How can a small protein satisfy the backbone hydrogen bonds of an exposed strand while covering the greasy helix surfaces on either side and accommodating a charged rim? That is the problem posed by this site on the thiamine-phosphate synthase ThiN domain-containing protein from a Candidatus Methanomethylophilaceae archaeon. All structures and binding effects described here are computed predictions, not laboratory measurements.

Target sequence: MLRKNGKPKFGSAEQMSYVLLSVMKFDPKMRCNVNLEYSAELVELMEECGLSIEYMDRKNNRKLLTGELVTATIKEVGYVPDVLVDKDKNKNEKLVRILASDPYDMLDKLESFL

Starting minibinder, 84 residues: MPKKRRIELSVDKAYLPPTPEDARADGDYVPLDDERVEAIMLDFAENVKRIAGADEITELELETVPTDGTEGTFLRATLEIEVN

The two are predicted to dock like this:
Amino acid sequence: MLRKNGKPKFGSAEQMSYVLLSVMKFDPKMRCNVNLEYSAELVELMEECGLSIEYMDRKNNRKLLTGELVTATIKEVGYVPDVLVDKDKNKNEKLVRILASDPYDMLDKLESFL
Amino acid sequence: MPKKRRIELSVDKAYLPPTPEDARADGDYVPLDDERVEAIMLDFAENVKRIAGADEITELELETVPTDGTEGTFLRATLEIEVN
């Protein structure tokens, strides 16, 4: 049974849209993102598989909205990574944000470490 | 004890390639109707299940997320899988 749009929750649809819109300003073909619950073990697997990983620094950017922080992160590192780690948050809200061009490209990335 | 994973996907619905071959062609796409979009997302969920080695999809939720009229419309899929 498909569910209608409800109230926002962790990784809400609105936040994910802002992340993608921010990424697309640097790479217009990056139109797909996946959120997974953060764990250090997951990040290690993604690194071992060759995915590029960069960290969103919320602690030093508390005034920035999520999309603004994505912009700041990409500007600082100088490229669009495969993965943005968003862990400067409450334990149950920590995410890895995986970026890809479309769902098929995303499946290829997920297959490398899942 | 079974492990559960929650996966949230967001994609620009207005620029969704209908097939992997179309994605590789790097062209413009006509927006797909809701039935075709749903089929693509169900296929995505089934492939995630296969890739993760899961026995079942324990939750699947699909929704369309409108942005304001200048940014397009995003599709959100939320799925939960269980690996035994």
């Amino acid at each position: 049974m498909l569910r209608k749009n409800g109230k926002p929750k962790f990784g809400s649809a609105e936040q994910m849209s802002y992340v993608l819109l921010s990424v697309m300003k640097f790479d217009p073909k990056m139109r797909c993102n996946v959120n997974l619950e953060y764990s250090a073990e997951l990040v290690e697997l993604m690194e071992e598989c060759g995915l590029s990983i960069e960290y969103m620094d919320r602690k030093n950017n508390r005034k920035l909205l999520t999309g603004e922080l994505v912009t700041a992160t990409i500007k600082e590192v100088g490229y669009v990574p495969d993965v943005l780690v968003d862990k400067d948050k409450n334990k149950n809200e920590k995410l890895v944000r995986i970026l890809a061009s479309d769902p098929y490209d995303m499946l290829d990335k997920l297959e490398s470490f899942l | 004890m079974p492990k559960k994973r929650r996966i949230e996907l967001s994609v620009d619905k207005a620029y969704l390639p209908p097939t992997p071959e179309d994605a590789r062609a790097d062209g413009d796409y006509v927006p797909l109707d809701d039935e075709r979009v749903e089929a693509i997302m169900l296929d995505f969920a089934e492939n995630v299940k296969r890739i993760a080695g899961a026995d079942e999809i324990t939750e699947l939720e699909l929704e369309t997320v409108p942005t304001d009229g200048t940014e397009g419309t995003f599709l959100r899929a939320t799925l939960e899988i269980e690996v035994n």

Each variant makes substitutions in the working design, the best binder so far.

## Position 9

What does p.Leu9Ala do? Predicted binding is about the same, so it is not adopted. Leucine on the binder's first strand rests against target Val34, which alanine only grazes, suggesting that this contact is dispensable.

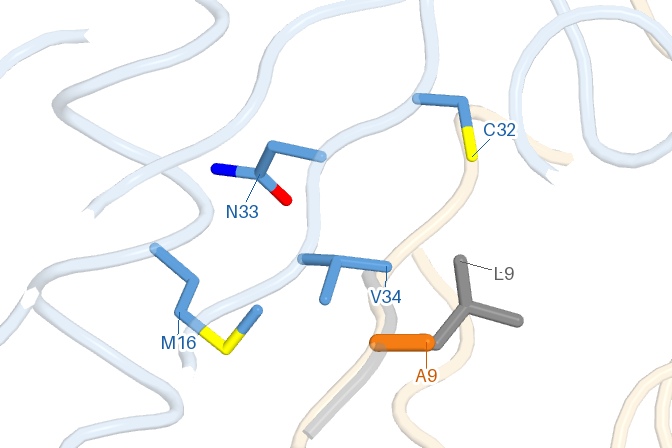
p.Leu9Ala near target Met16 and Val34, with the old side chain gray, the new one orange and target residues blue. The close-ups each come from a single predicted structure, whose polar contacts are dashed; the text follows the consensus of the predictions, so the two can differ.

## Position 76

How does p.Arg76Gln fare? It is expected to bind about equally well, and arginine stays. Both side chains reach from the third strand to target Ala13, a contact that needs no charge.

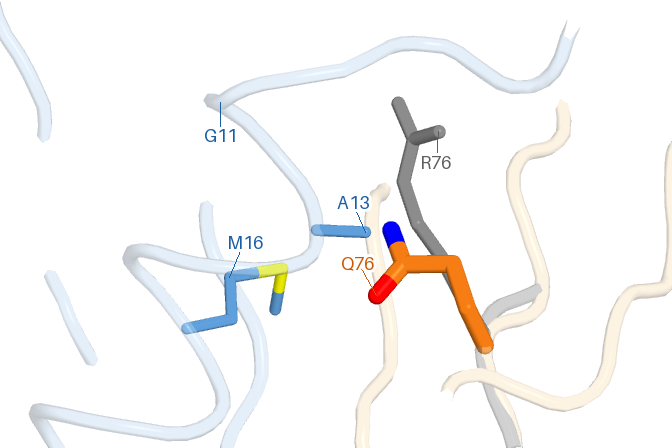
p.Arg76Gln near target Gly11, Ala13 and Met16.

## Position 8

What follows from reversing a charge with p.Glu8Arg? A weaker binder is expected. Glutamate lies against target Met16 and pairs its backbone with target Asn35. With arginine the binder shifts, and its Ser10 pairs with target Asn35 instead of Asn33. This slipped strand register may explain the loss.

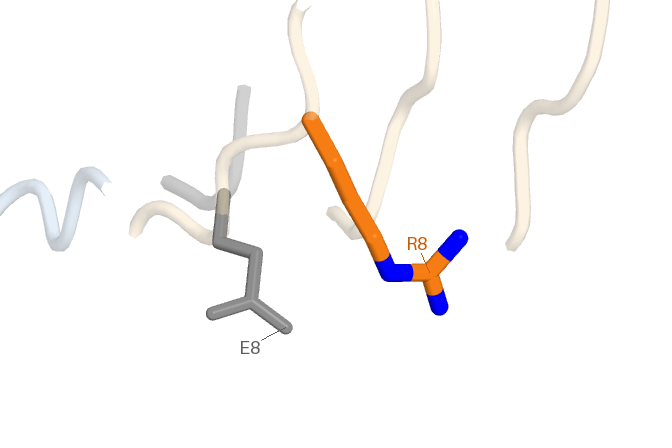
p.Glu8Arg, with the old binder laid onto the new pose.

## Position 15

Does p.Tyr15His matter? The variant is expected to be a stronger binder and becomes the working design. Either ring in this loop leans on target Arg31. Binder Glu59 gains a salt bridge to target Lys7 while binder Asp12 loses one to target Arg31, so the contacts offer no clear explanation.

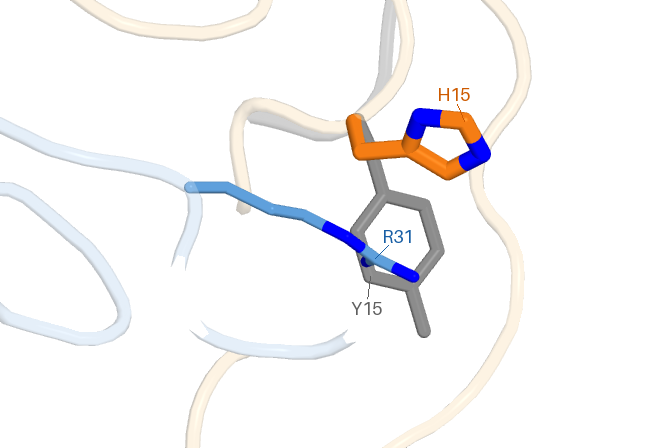
p.Tyr15His beside target Arg31.

## Positions 7 and 76

What about p.Ile7Pro/p.Arg76His? Predicted binding is far weaker. The original residues touch target Leu36 and Ala13, respectively, but the variant cannot be placed reliably. Proline lacks a backbone hydrogen-bond donor and may distort the first strand, although neither substitution is tested alone.

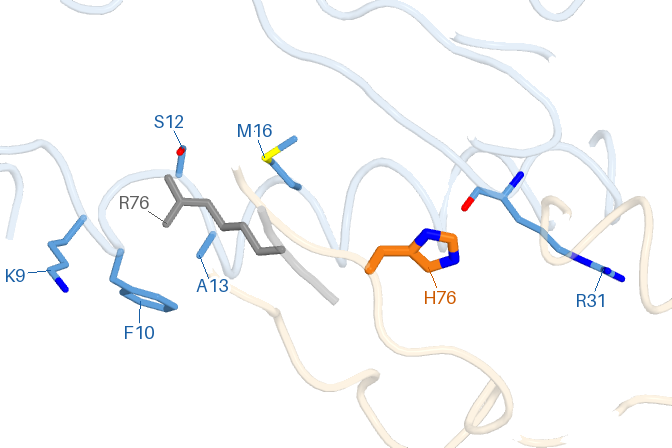
p.Arg76His near target Ser12, Ala13 and Met16, with the variant laid onto the earlier pose.

## Positions 19 and 44

How does the interface take p.Thr19Met/p.Phe44Met? This is expected to be a far weaker binder. On the second helix, Phe44 covers target Pro103, Met106 and Leu107, and flexible methionine misses the last. Binder position 19 still just brushes target Tyr104, but neighbouring Pro17 and Pro18 lose their backbone hydrogen bonds to it. Either loss could contribute.

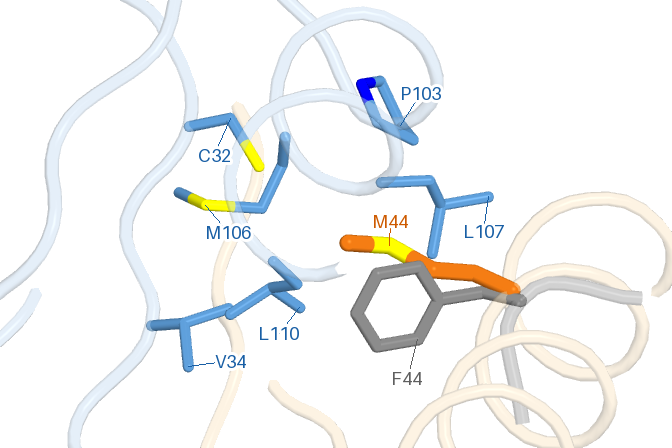
p.Phe44Met among target Pro103, Met106 and Leu107.

## Positions 10 and 67

What comes of p.Ser10Leu/p.Thr67Val? Stronger binding is predicted, and both substitutions are kept. Leucine preserves serine's backbone pairing with target Asn33 and extends its contact from target Met16 to Ser17 and Leu20. Loop residue 67 loosens its contact with target Leu21. Hydrophobic burial by leucine is the likelier cause, though it is not isolated.

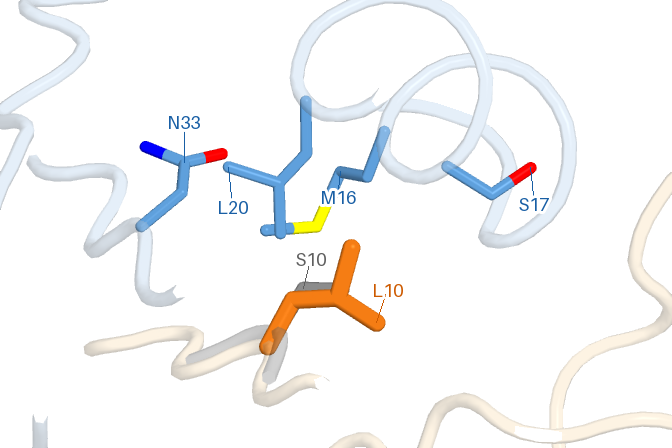
p.Ser10Leu beside target Met16, Ser17, Leu20 and Asn33.

## Positions 6 and 19

What is the effect of p.Arg6Val/p.Thr19Val? The variant is expected to be a weaker binder. Strand position 6 trades target Lys9 for Pro8 while still touching Phe10. Position 19 loses its faint contact with target Tyr104, and the loop's backbone hydrogen bonds to that tyrosine disappear again, a plausible source of the decline.

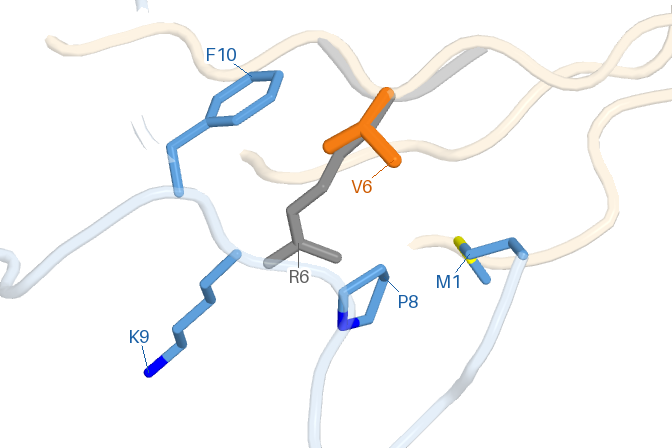
p.Arg6Val near target Pro8, Lys9 and Phe10.

## Position 20

Does p.Pro20Ala change anything? Expected binding holds level, and proline stays. Alanine in the first helix meets target Tyr104 as proline does, so the ring seems unnecessary.

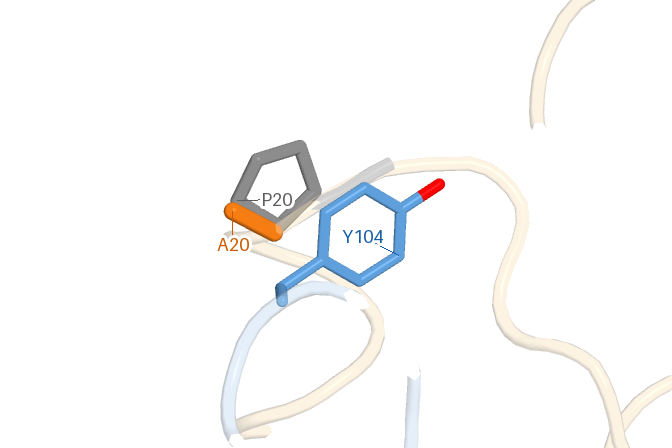
p.Pro20Ala beside target Tyr104.

## Positions 9 and 72

How does p.Leu9Ala/p.Gly72Thr compare? It is expected to be a stronger binder, and both substitutions join the working design. Ala9 again draws back from target Val34, while Thr72 reaches target Leu21 from a loop position that had no stable contact. Binder Val67 and Phe74 also gain target Tyr18 and Met24, respectively. Alanine alone was neutral in the starting design, which points to threonine or the combination.

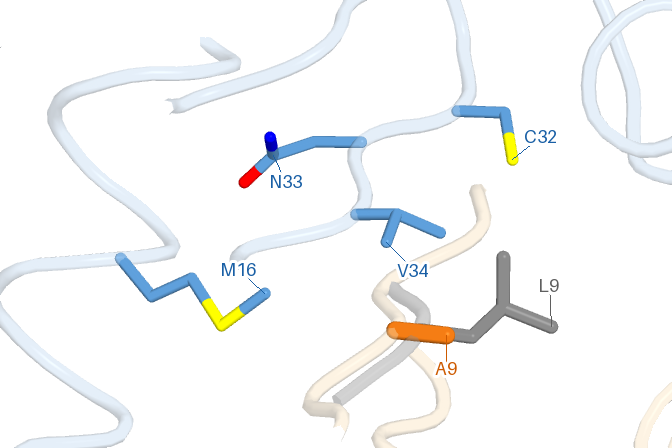
p.Leu9Ala near target Met16, Asn33 and Val34.

## Positions 20 and 76

What happens with p.Pro20Ala/p.Arg76Gln? Predicted binding hardly moves, and neither is kept. The contacts with target Tyr104 and Ala13 survive, as they do with each substitution alone.

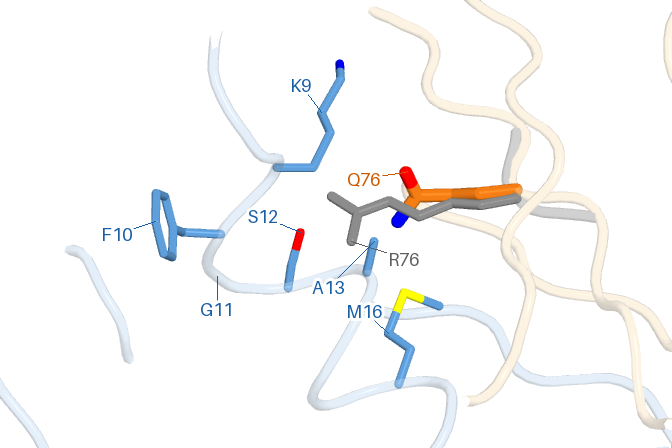
p.Arg76Gln near target Ser12, Ala13 and Met16.

## Positions 7 and 20

And p.Ile7Val/p.Pro20Ala? A comparable binder is expected, leaving the working design unchanged. Valine, branched and suited to strands like isoleucine, still meets target Leu36, and alanine still meets target Tyr104.

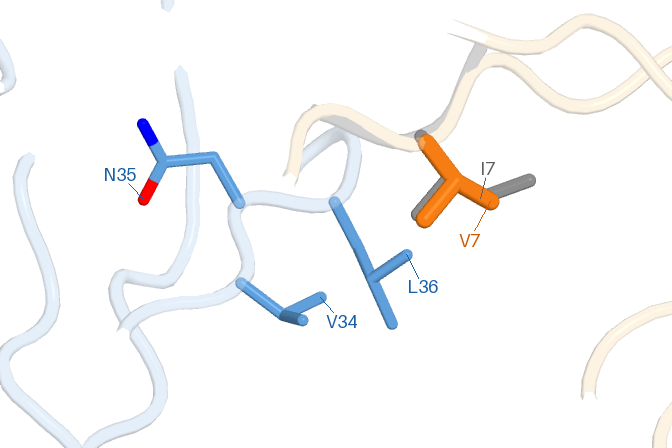
p.Ile7Val beside target Val34, Asn35 and Leu36.

## Positions 6 and 18

Where does p.Arg6Leu/p.Pro18Ala lead? Binding is predicted to be similar, so the pair is set aside. Arginine hydrogen-bonds to the backbone of target Phe10 but sits near positively charged Lys7, whereas leucine lies along target Pro8, Lys9 and Phe10, perhaps an even trade. Ala18 retains proline's backbone hydrogen bond to target Tyr104.

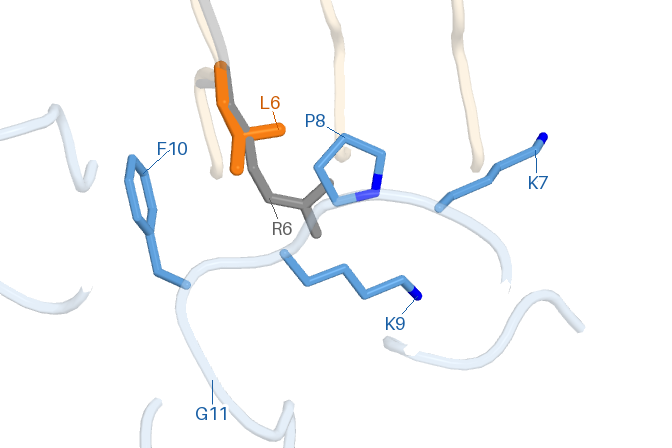
p.Arg6Leu along target Lys7, Pro8, Lys9 and Phe10.

## Position 76 revisited

How does p.Arg76Gln behave in the current working design? Again, no real change in binding is expected, and arginine remains. Glutamine keeps the contact with target Ala13 and adds a hydrogen bond to target Ser12, possibly offset by contacts lost with target Lys7 and Tyr18.

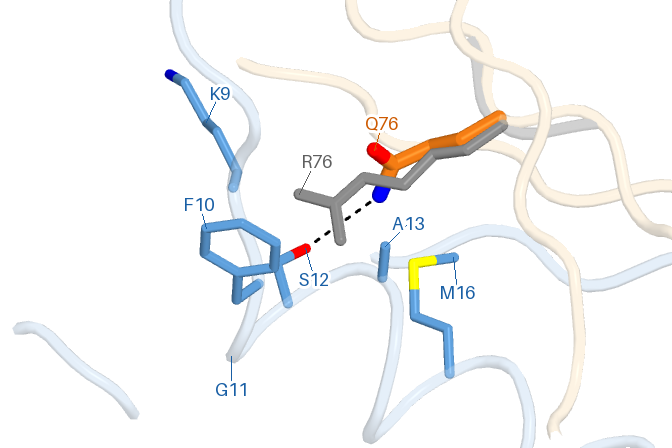
p.Arg76Gln beside target Ser12 and Ala13.

## Positions 10 and 40

What do the larger side chains of p.Leu10Trp/p.Ile40Trp bring? A far weaker binder is expected. Trp10 keeps the strand pairing but touches target Ala13 in place of Leu20. On the second helix, Trp40 presses on target Pro103, which isoleucine only skimmed, and binder Pro18 loses its hydrogen bond to target Tyr104. Either ring may be too bulky.

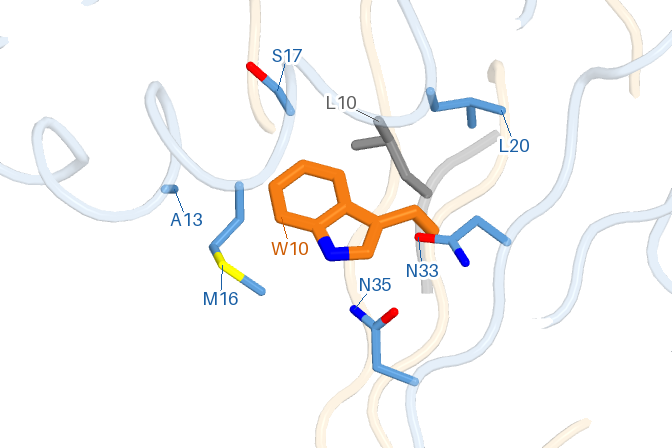
p.Leu10Trp among target Ala13, Met16, Ser17 and Leu20.

## Positions 15 and 65

How does p.His15Glu/p.Val65Met turn out? It is expected to bind more weakly. Glutamate still touches target Arg31 but loses histidine's hydrogen bond to it and sits near negatively charged target Asp102. Repulsion may unsettle the loop, as nearby contacts with target Tyr104 also go. On the second strand, either residue at 65 touches target Ala13, though a cost there cannot be excluded.

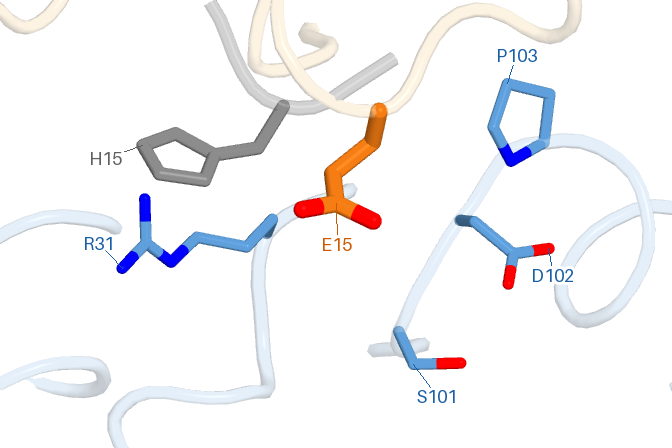
p.His15Glu near target Arg31 and Asp102.

## Positions 11 and 44

What results from p.Val11Ala/p.Phe44Lys? The prediction is a far weaker binder. Alanine scarcely reaches target Cys32 and Pro103, where valine fits closely. Lysine gives up phenylalanine's contacts with target Val34 and Met106 and brings charge to a nonpolar patch. Both changes plausibly erode the same hydrophobic cluster.

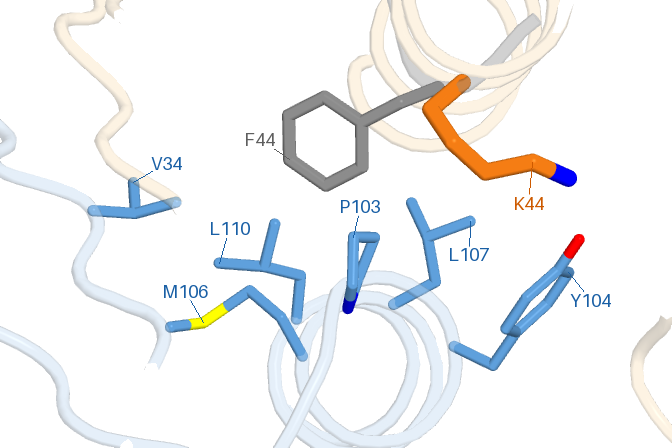
p.Phe44Lys among target Val34, Pro103, Met106 and Leu107.

## What the target favors

The best design carries p.Leu9Ala/p.Ser10Leu/p.Tyr15His/p.Thr67Val/p.Gly72Thr. It is expected to be a far stronger binder than the start, and its interface is modelled with confidence.

Final sequence: MPKKRRIEALVDKAHLPPTPEDARADGDYVPLDDERVEAIMLDFAENVKRIAGADEITELELETVPVDGTETTFLRATLEIEVN

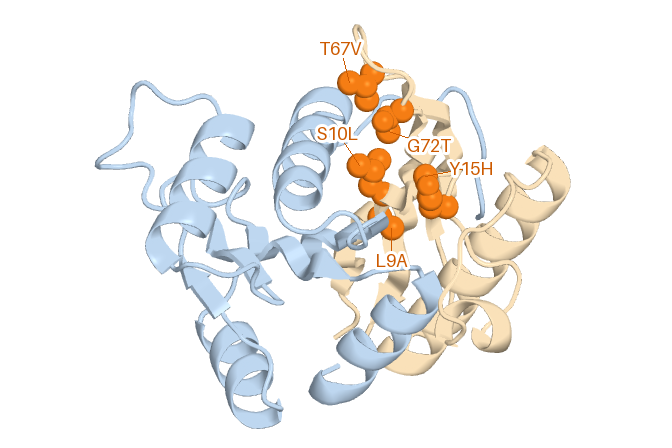
The final complex, with the target pale blue, the binder pale orange and the substituted side chains as orange spheres.

The predictions favor a binder strand whose positions 8, 10 and 12 pair with target Asn35, Asn33 and Arg31, flanked by nonpolar contacts. On one side, binder Leu10, Val67, Thr72 and Phe74 cover the target helix from Met16 to Met24. On the other, branched Val11 and aromatic Phe44 fill the patch around target Pro103. The predictions also favor histidine over tyrosine at binder position 15, and a following loop that keeps its backbone hydrogen bonding to target Tyr104. Binder positions 9, 20 and 76 tolerate smaller side chains.

Arginine at binder position 8 is disfavored. Judging only from paired substitutions, the predictions also argue against proline in the pairing strand, tryptophan at 10 or 40, an acid at 15, shrinking Val11, and replacing Thr19 or Phe44.